Interviewer: The target is the RNA polymerase II subunit B1 CTD phosphatase RPAP2 homolog from Cyclorrhapha.

Target sequence: MTTEKGEQLRQQLIAAVVKKRAAIARAHEIVIRLMEPGIPEPEFLSLLWGIDPSNYSDIVDERDINKLCGYPLCSNILENVPKQKYSISASKNKVYDLTERKKFCCGYCFKASEYIKAQVPVSPLWLRDREVRPKFQLLPRDTT

Starting antibody Fv, each chain numbered sequentially: VH: EVTLKESGPALVKPTQTLTLTCTFSGFSLSDSGMQAGWIRQPPGKALEWLANILFNNFKVYNPSLKNRLTISKDTSKNQVVLTMTNMDPVDTATYYCARLYGGAFAVWGQGTMVTVSS VL: DIQMTQSPSSLSASVGDRVTITCLASEDIYLSLAWYQQKPGKAPKLLIYAADILASGVPSRFSGSGSGTDYTLTISSLQPEDFATYYCQQYLFSPPTFGGGTKVEIK

Structure prediction before any mutation:
């Protein structure tokens, strides 16, 4: 027979599980939204608060599957991306991994996507109701 | 300019299947980025979302109606089609198709009134 | 489902009045909010999306604001053609849901 205190603890644990599952489910719906072309900048910046870096990577990957540029603010189609996984720069004496770059239509979109991903919080989604929302900033166009 | 027009029967008997067609003008459904949805409004009541078809042919349905609804594109006819099975008098409404833009319903058809009665 | 609570359900106003309509979401919708105008016997017309972005061709007297769960449509100087029913809608989480409407009537 459970005590009143034991039943209260059980109800708190159930509520915590429900809160966590809801936050994860909401993040998945945000991923689906950010797969779509044509999102306005304010909405995009707002949605970043509801996801983590793993969700952001999923957005880029799902957009690549649908042949869209991985940067969610970009609507370009991925038509002429490199097929090789690596490239070599003789002037820099380095081998470059093109796996992530090929998910973007151009170098700017790749850099802009990395720039915003680095700002996405790593904290658990279901604990953010007690956190201060960061001010997300987009990569300026003049970063040559 | 994109315009949309709904077509289908004005009167349907209970248990029958309703098929509504949304015809696009001024834009091709084969173009990338085209998304559409269906919304209904019972007389004197609020709007109710039914289904969306997204740019990648993803289909999303109102879960209270999901076993009754089917949405599809017919790009050769420049049409989006909604099928709703097992019609009931409570389904009497004006049915609208609309173009999605940025997640919102940016361009609406004029609507078609569907009455479900014996 | 996300509940959209719109207030007031109706209001009476005069030409030239400032009108404010509020929309409360049951949880954060991340600025994914639209406002529609509907006149009797007509289809809805999009006024605002992404909480504060005016749709093409919408007069500048319409403005949207808000964040999180609380959103507002403002008509800065009501015109005769603005007497209509207004709906808010969240479009982020499935199912997309509408508010109950606000009927704006002549005083």
């Amino acid at each position: 027979m459970t005590t009143e205190k034991g039943e209260q603890l059980r109800q708190q644990l159930i509520a915590a599980v429900v809160k966590k599952r809801a936050a994860i489910a909401r993040a998945h719906e945000i991923v689906i939204r950010l797969m779509e072309p044509g999102i306005p900048e304010p909405e995009f910046l707002s949605l970043l608060w509801g996801i983590d870096p793993s969700n952001y990577s999923d957005i880029v990957d799902e957009r690549d599957i649908n042949k869209l540029c991985g940067y969610p603010l970009c609507s370009n189609i991925l038509e002429n991306v490199p097929k090789q996984k690596y490239s070599i720069s003789a002037s820099k004496n380095k081998v470059y991994d093109l796996t992530e770059r090929k998910k973007f239509c151009c170098g700017y979109c790749f850099k802009a996507s990395e720039y915003i991903k680095a700002q996405v919080p790593v904290s658990p989604l279901w604990l953010r109701d007690r956190e201060v929302r960061p001010k997300f900033q987009l990569l300026p166009r003049d970063t040559t | 300019e994109v315009t949309l027009k709904e077509s289908g029967p004005a009167l349907v008997k209970p248990t029958q299947t309703l098929t509504l067609t949304c015809t696009f003008s001024g834009f091709s459904l084969s173009d990338s980025g085209m998304q559409a949805g269906w919304i209904r409004q019972p007389p004197g009541k609020a709007l109710e979302w039914l289904a969306n078809i997204l740019f990648n042919n993803f289909k999303v349905y109102n879960p209270s109606l999901k076993n009754r609804l089917t949405i599809s594109k017919d790009t050769s006819k420049n049409q989006v089609v909604l099928t709703m099975t097992n019609m009931d008098p409570v389904d009497t409404a004006t049915y609208y198709c609309a173009r999605l833009y940025g997640g919102a319903f940016a361009v609406w058809g004029q609507g078609t009134m569907v009455t479900v009665s014996s | 489902d996300i509940q959209m609570t719109q207030s007031p359900s109706s209001l009476s106003a005069s030409v030239g009045d400032r009108v404010t309509i509020t929309c409360l979401a049951s949880e954060d919708i991340y600025l994914s909010l639209a406002w529609y105008q509907q006149k009797p016997g007509k289809a809805p017309k999009l006024l605002i999306y992404a909480a504060d972005i005016l749709a093409s061709g919408v007069p500048s007297r319409f403005s949207g604001s808000g964040s999180g769960t609380d959103y507002t449509l403002t008509i800065s100087s009501l015109q005769p053609e603005d007497f209509a029913t207004y709906y808010c809608q969240q479009y982020l989480f499935s199912p997309p849901t509408f508010g109950g409407g606000t009927k704006v009537e002549i005083k």

All structures and binding effects here are computed predictions, not experimental findings.

Is heavy-chain L54H harmful or helpful?

Designer: Harmful, the predictions suggest. Both residues only graze target E36 from CDR-H2, but neighbouring heavy-chain F55 loses its packing against target M35, E36 and P37. Leucine may help position that ring.

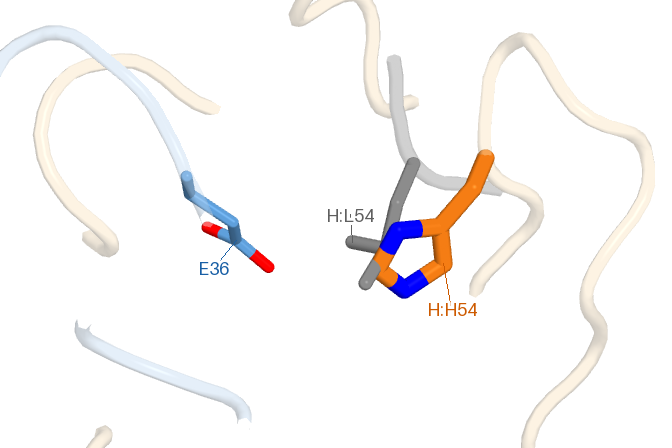
Heavy-chain L54H beside target E36, with the old side chain gray, the new orange and target residues blue. The close-ups each come from a single predicted structure, whose polar contacts are dashed; only those that persist from model to model count as bonds in the text.

Interviewer: How do light-chain D28I and L92W alter the interaction?

Designer: It is predicted to be greatly diminished. D28 has no lasting contact, while L92 in CDR-L3 nestles against target I30, R33 and L47. Tryptophan may be too bulky there, but the variant cannot be placed reliably.

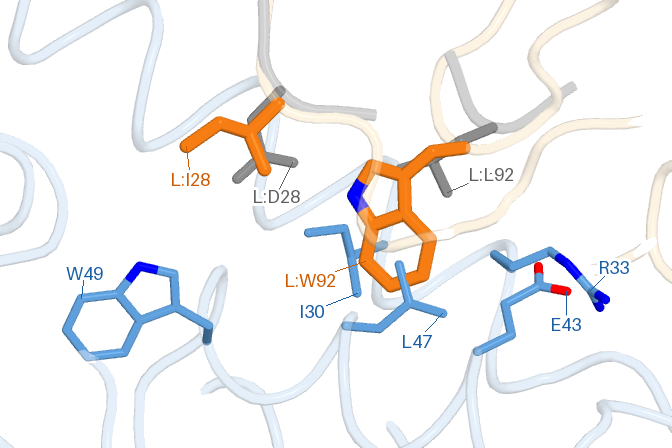
Light-chain D28I and L92W laid onto the template's pose, with target I30, R33 and L47.

Interviewer: Is light-chain L31A an improvement over the template?

Designer: No, a predicted step backward. In CDR-L1, leucine covers target P42 and S46. Alanine scarcely reaches S46, and light-chain Y30 loses its backbone hydrogen bond to that serine, so the longer side chain probably steadies the loop.

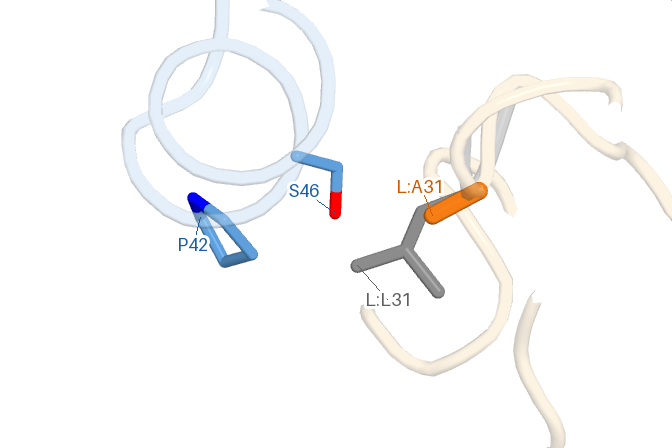
Light-chain L31A with target P42 and S46.

Interviewer: What's the likely effect of heavy-chain F55P with G102E?

Designer: A modelled loss in binding. Proline gives up the ring's contacts with target M35, E36, P37 and L68. In CDR-H3, E102 keeps the backbone hydrogen bond to target R33 and adds packing against G38 and P40, apparently without compensating.

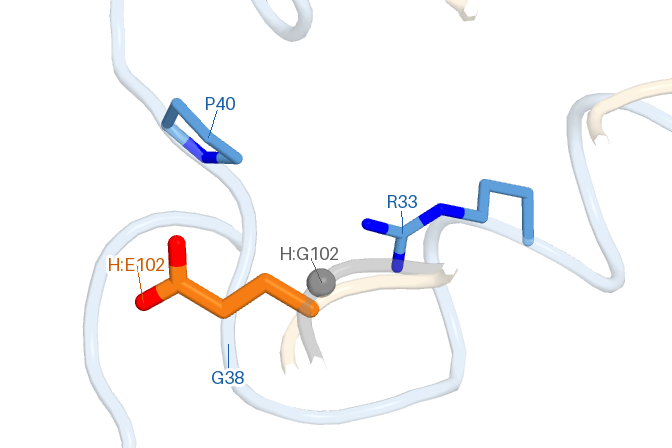
Heavy-chain G102E with target R33, G38 and P40.

Interviewer: Following heavy-chain S32I and F55W, how does the binder compare with the template?

Designer: It is predicted to bind better and becomes the template. In CDR-H1, serine only brushes target I77, whereas isoleucine lies against L68 and I77, a plausible hydrophobic match. W55 keeps only target P37 among phenylalanine's partners. Neither substitution can be credited alone.

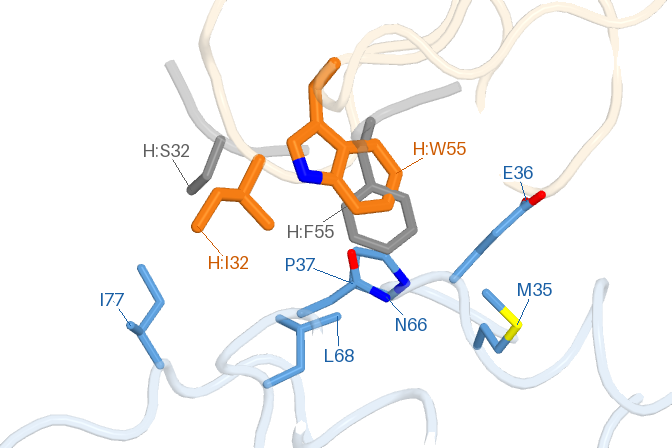
Heavy-chain S32I and F55W with target M35, E36, P37, L68 and I77.

Interviewer: Are light-chain I53P and L92G harmful or helpful?

Designer: Very harmful, by prediction. I53 in CDR-L2 rests against target P40, and L92 against target R33 and L47. Glycine removes a hydrophobic side chain and proline may distort its loop, though the variant's placement is too uncertain to confirm a cause.

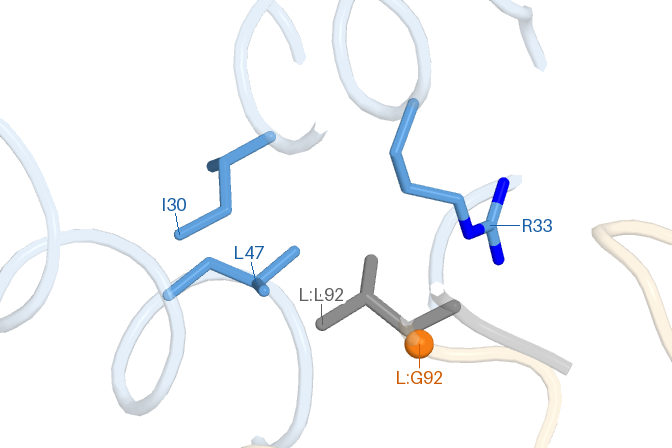
Light-chain L92G laid onto the template's pose, with target I30, R33 and L47.

Interviewer: How do heavy-chain N56R and F58R alter the interaction?

Designer: The computed interaction is enhanced, and both carry forward. Position 56 trades a hydrogen bond with target N66 for a glancing contact. Position 58, previously unengaged, forms a salt bridge with target E36, suggesting that positive charge suits this part of CDR-H2.

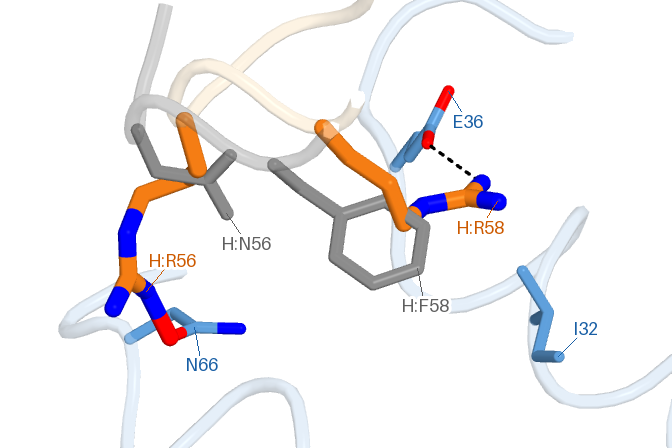
Heavy-chain N56R and F58R with target I32, E36 and N66.

Interviewer: Does heavy-chain I32P with light-chain E27G improve on the template?

Designer: No, it is modelled as a setback. Proline loses isoleucine's packing against target I77, and glycine removes the glutamate's salt bridge to target R26. Either loss could be responsible.

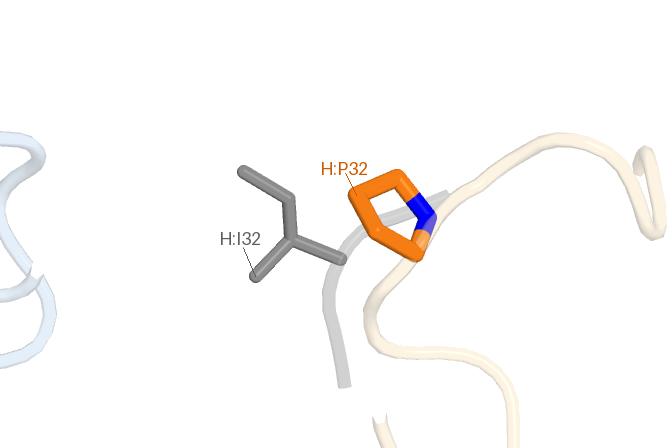
Heavy-chain I32P, with the old binder laid onto the new pose.

Interviewer: What's the likely effect of light-chain Y91P and S94A?

Designer: No real change is expected, so the template stays. Alanine keeps the hydrogen bond to target E29, which runs through the backbone. Proline loses tyrosine's hydrogen bond and packing with target E43, and the contacts don't explain why that is tolerated.

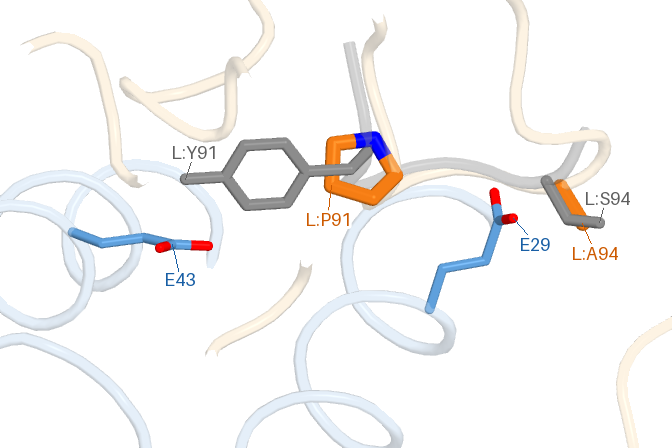
Light-chain Y91P and S94A with target E29 and E43.

Interviewer: Following heavy-chain G103R, how does the binder compare?

Designer: It is predicted to bind better, making this the new template. Glycine hardly reaches target R33, while arginine lies against it and forms a salt bridge with target E36. Those gains seem to outweigh both the nearby like charge and the loss of heavy-chain Q35's hydrogen bond to that glutamate.

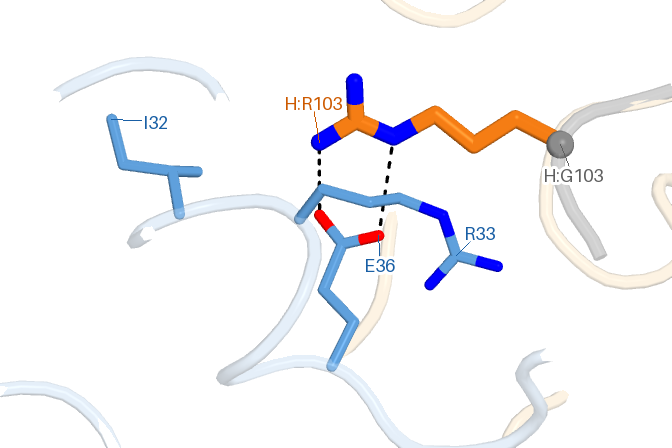
Heavy-chain G103R with target I32, R33 and E36.

Interviewer: Are light-chain Y49F and Y91W harmful or helpful?

Designer: Strongly harmful, according to the predictions. Framework position 49 still meets target P40. Tryptophan stays against target E43 without the hydrogen bond, and light-chain A50 loses contact with that glutamate. The Y91P variant also lacks the bond yet holds level, so bulk is a likelier cause, though Y49F may contribute.

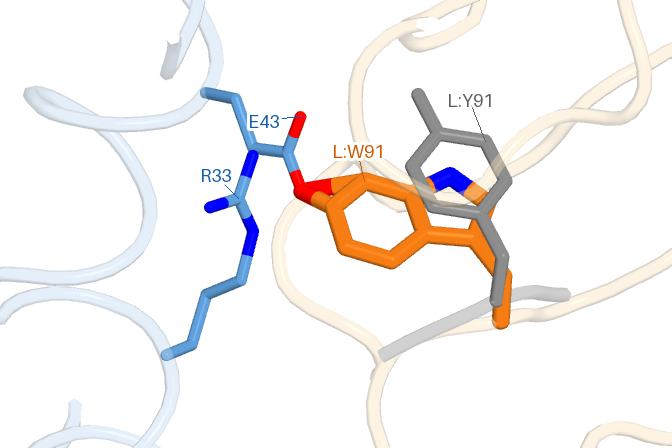
Light-chain Y91W with target R33 and E43.

Interviewer: How do light-chain S32A and F93Y alter the interaction?

Designer: The modelled interaction is diminished. Position 32 only skims target E43 either way. Tyrosine keeps phenylalanine's contacts with target R26 and E29 but loses I30, and light-chain S94 loses its backbone bond to target E29. The added hydroxyl may shift CDR-L3.

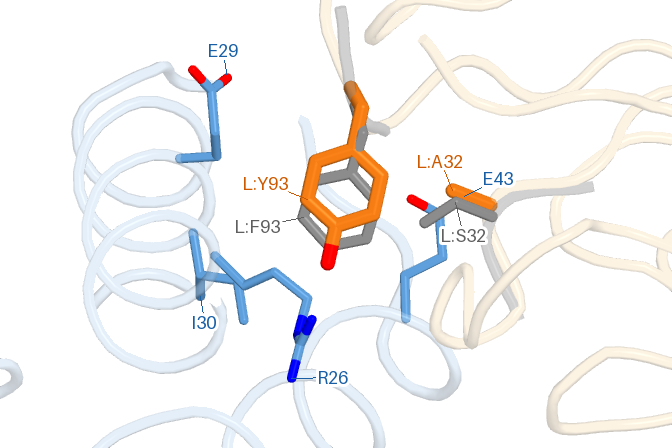
Light-chain S32A and F93Y with target R26, E29, I30 and E43.

Interviewer: Is heavy-chain I32P with light-chain D28L an improvement?

Designer: No, predicted binding falls. Leucine replaces aspartate's salt bridge to target R133 with packing against target R26, and proline loses isoleucine's faint contacts with target L68 and I77. The charge may matter, but both variants carrying I32P fare worse, so proline is also suspect.

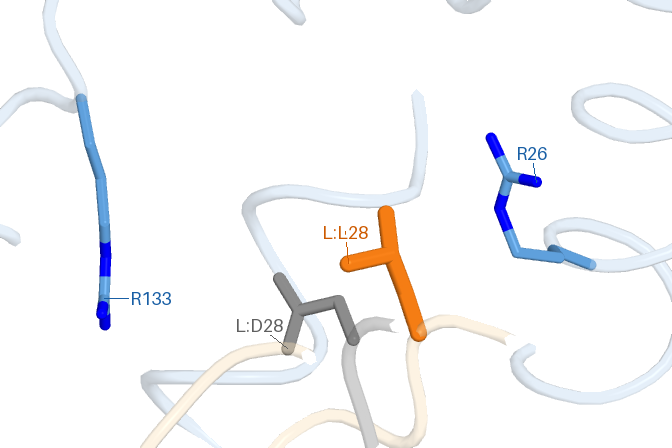
Light-chain D28L with target R26 and R133.

Interviewer: What's the likely effect of light-chain Y30D and L92I?

Designer: A large predicted loss. Tyrosine spreads across target I30, S46, L47, W49 and G50. Aspartate keeps only S46 and L47 of these, while gaining a salt bridge to target R26. Isoleucine retains target L47 but loses R33. New polar contacts apparently cannot replace that broad packing.

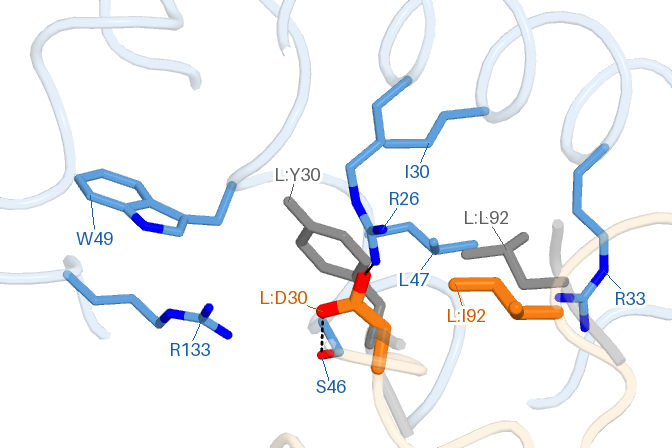
Light-chain Y30D and L92I with target R26, R33, S46, L47 and W49.

Interviewer: Following heavy-chain R103E and light-chain Y30L, how does the binder compare?

Designer: It is expected to bind far worse. With no dependable structure for the variant, the reasons are inferred: glutamate would put negative charge near target E36, formerly arginine's partner, and leucine would cover less of the patch around target W49 than tyrosine does.

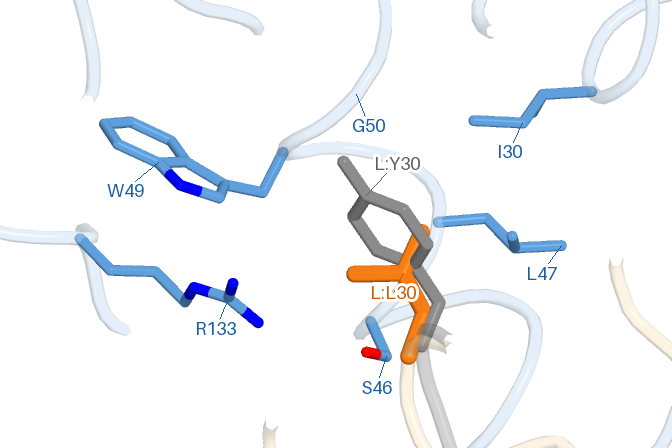
Light-chain Y30L laid onto the template's pose, with target I30, S46, L47, W49 and G50.

Interviewer: Which design is best overall?

Designer: The one carrying heavy-chain S32I, F55W, N56R, F58R and G103R, with the light chain unchanged. It is predicted to bind far better than the start. In its confidently modelled interface, heavy-chain W55 meets target E36, P37, N66 and L68, and heavy-chain R56 hydrogen-bonds to target N66.

Its sequence: VH: EVTLKESGPALVKPTQTLTLTCTFSGFSLSDIGMQAGWIRQPPGKALEWLANILWRNRKVYNPSLKNRLTISKDTSKNQVVLTMTNMDPVDTATYYCARLYGRAFAVWGQGTMVTVSS VL: DIQMTQSPSSLSASVGDRVTITCLASEDIYLSLAWYQQKPGKAPKLLIYAADILASGVPSRFSGSGSGTDYTLTISSLQPEDFATYYCQQYLFSPPTFGGGTKVEIK

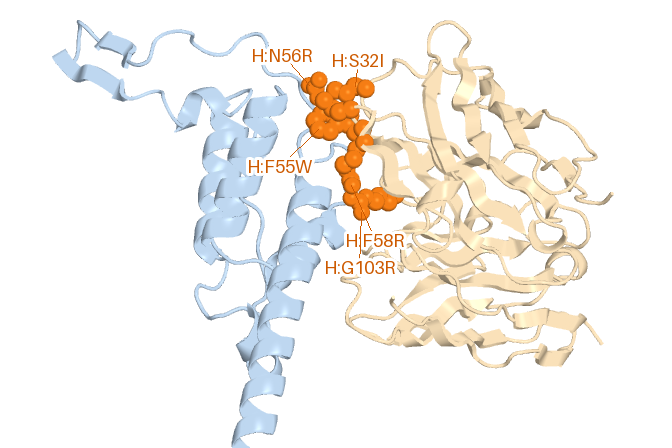
The final complex, with the target pale blue, the binder pale orange and substituted side chains as orange spheres.

Interviewer: What does this target want from a binder?

Designer: The predictions favor positive charge near target E36, from arginines at heavy-chain 58 and 103, although only G103R is isolated as a gain. They also favor an aromatic ring at heavy-chain 55 against target P37, supported by heavy-chain L54, and probably a hydrophobic side chain at heavy-chain 32.

On the light chain, they favor keeping the packing: tyrosine at 30, leucines at 31 and 92, and phenylalanine at 93. Acidic residues at light-chain 27 and 28 appear to suit target R26 and R133.

They disfavor proline at heavy-chain 32 or 55, glutamate at heavy-chain 103, smaller residues at light-chain 30 or 31, tryptophan at light-chain 91 and every tested replacement of light-chain L92. Most of these warnings come from paired substitutions, so individual blame remains uncertain.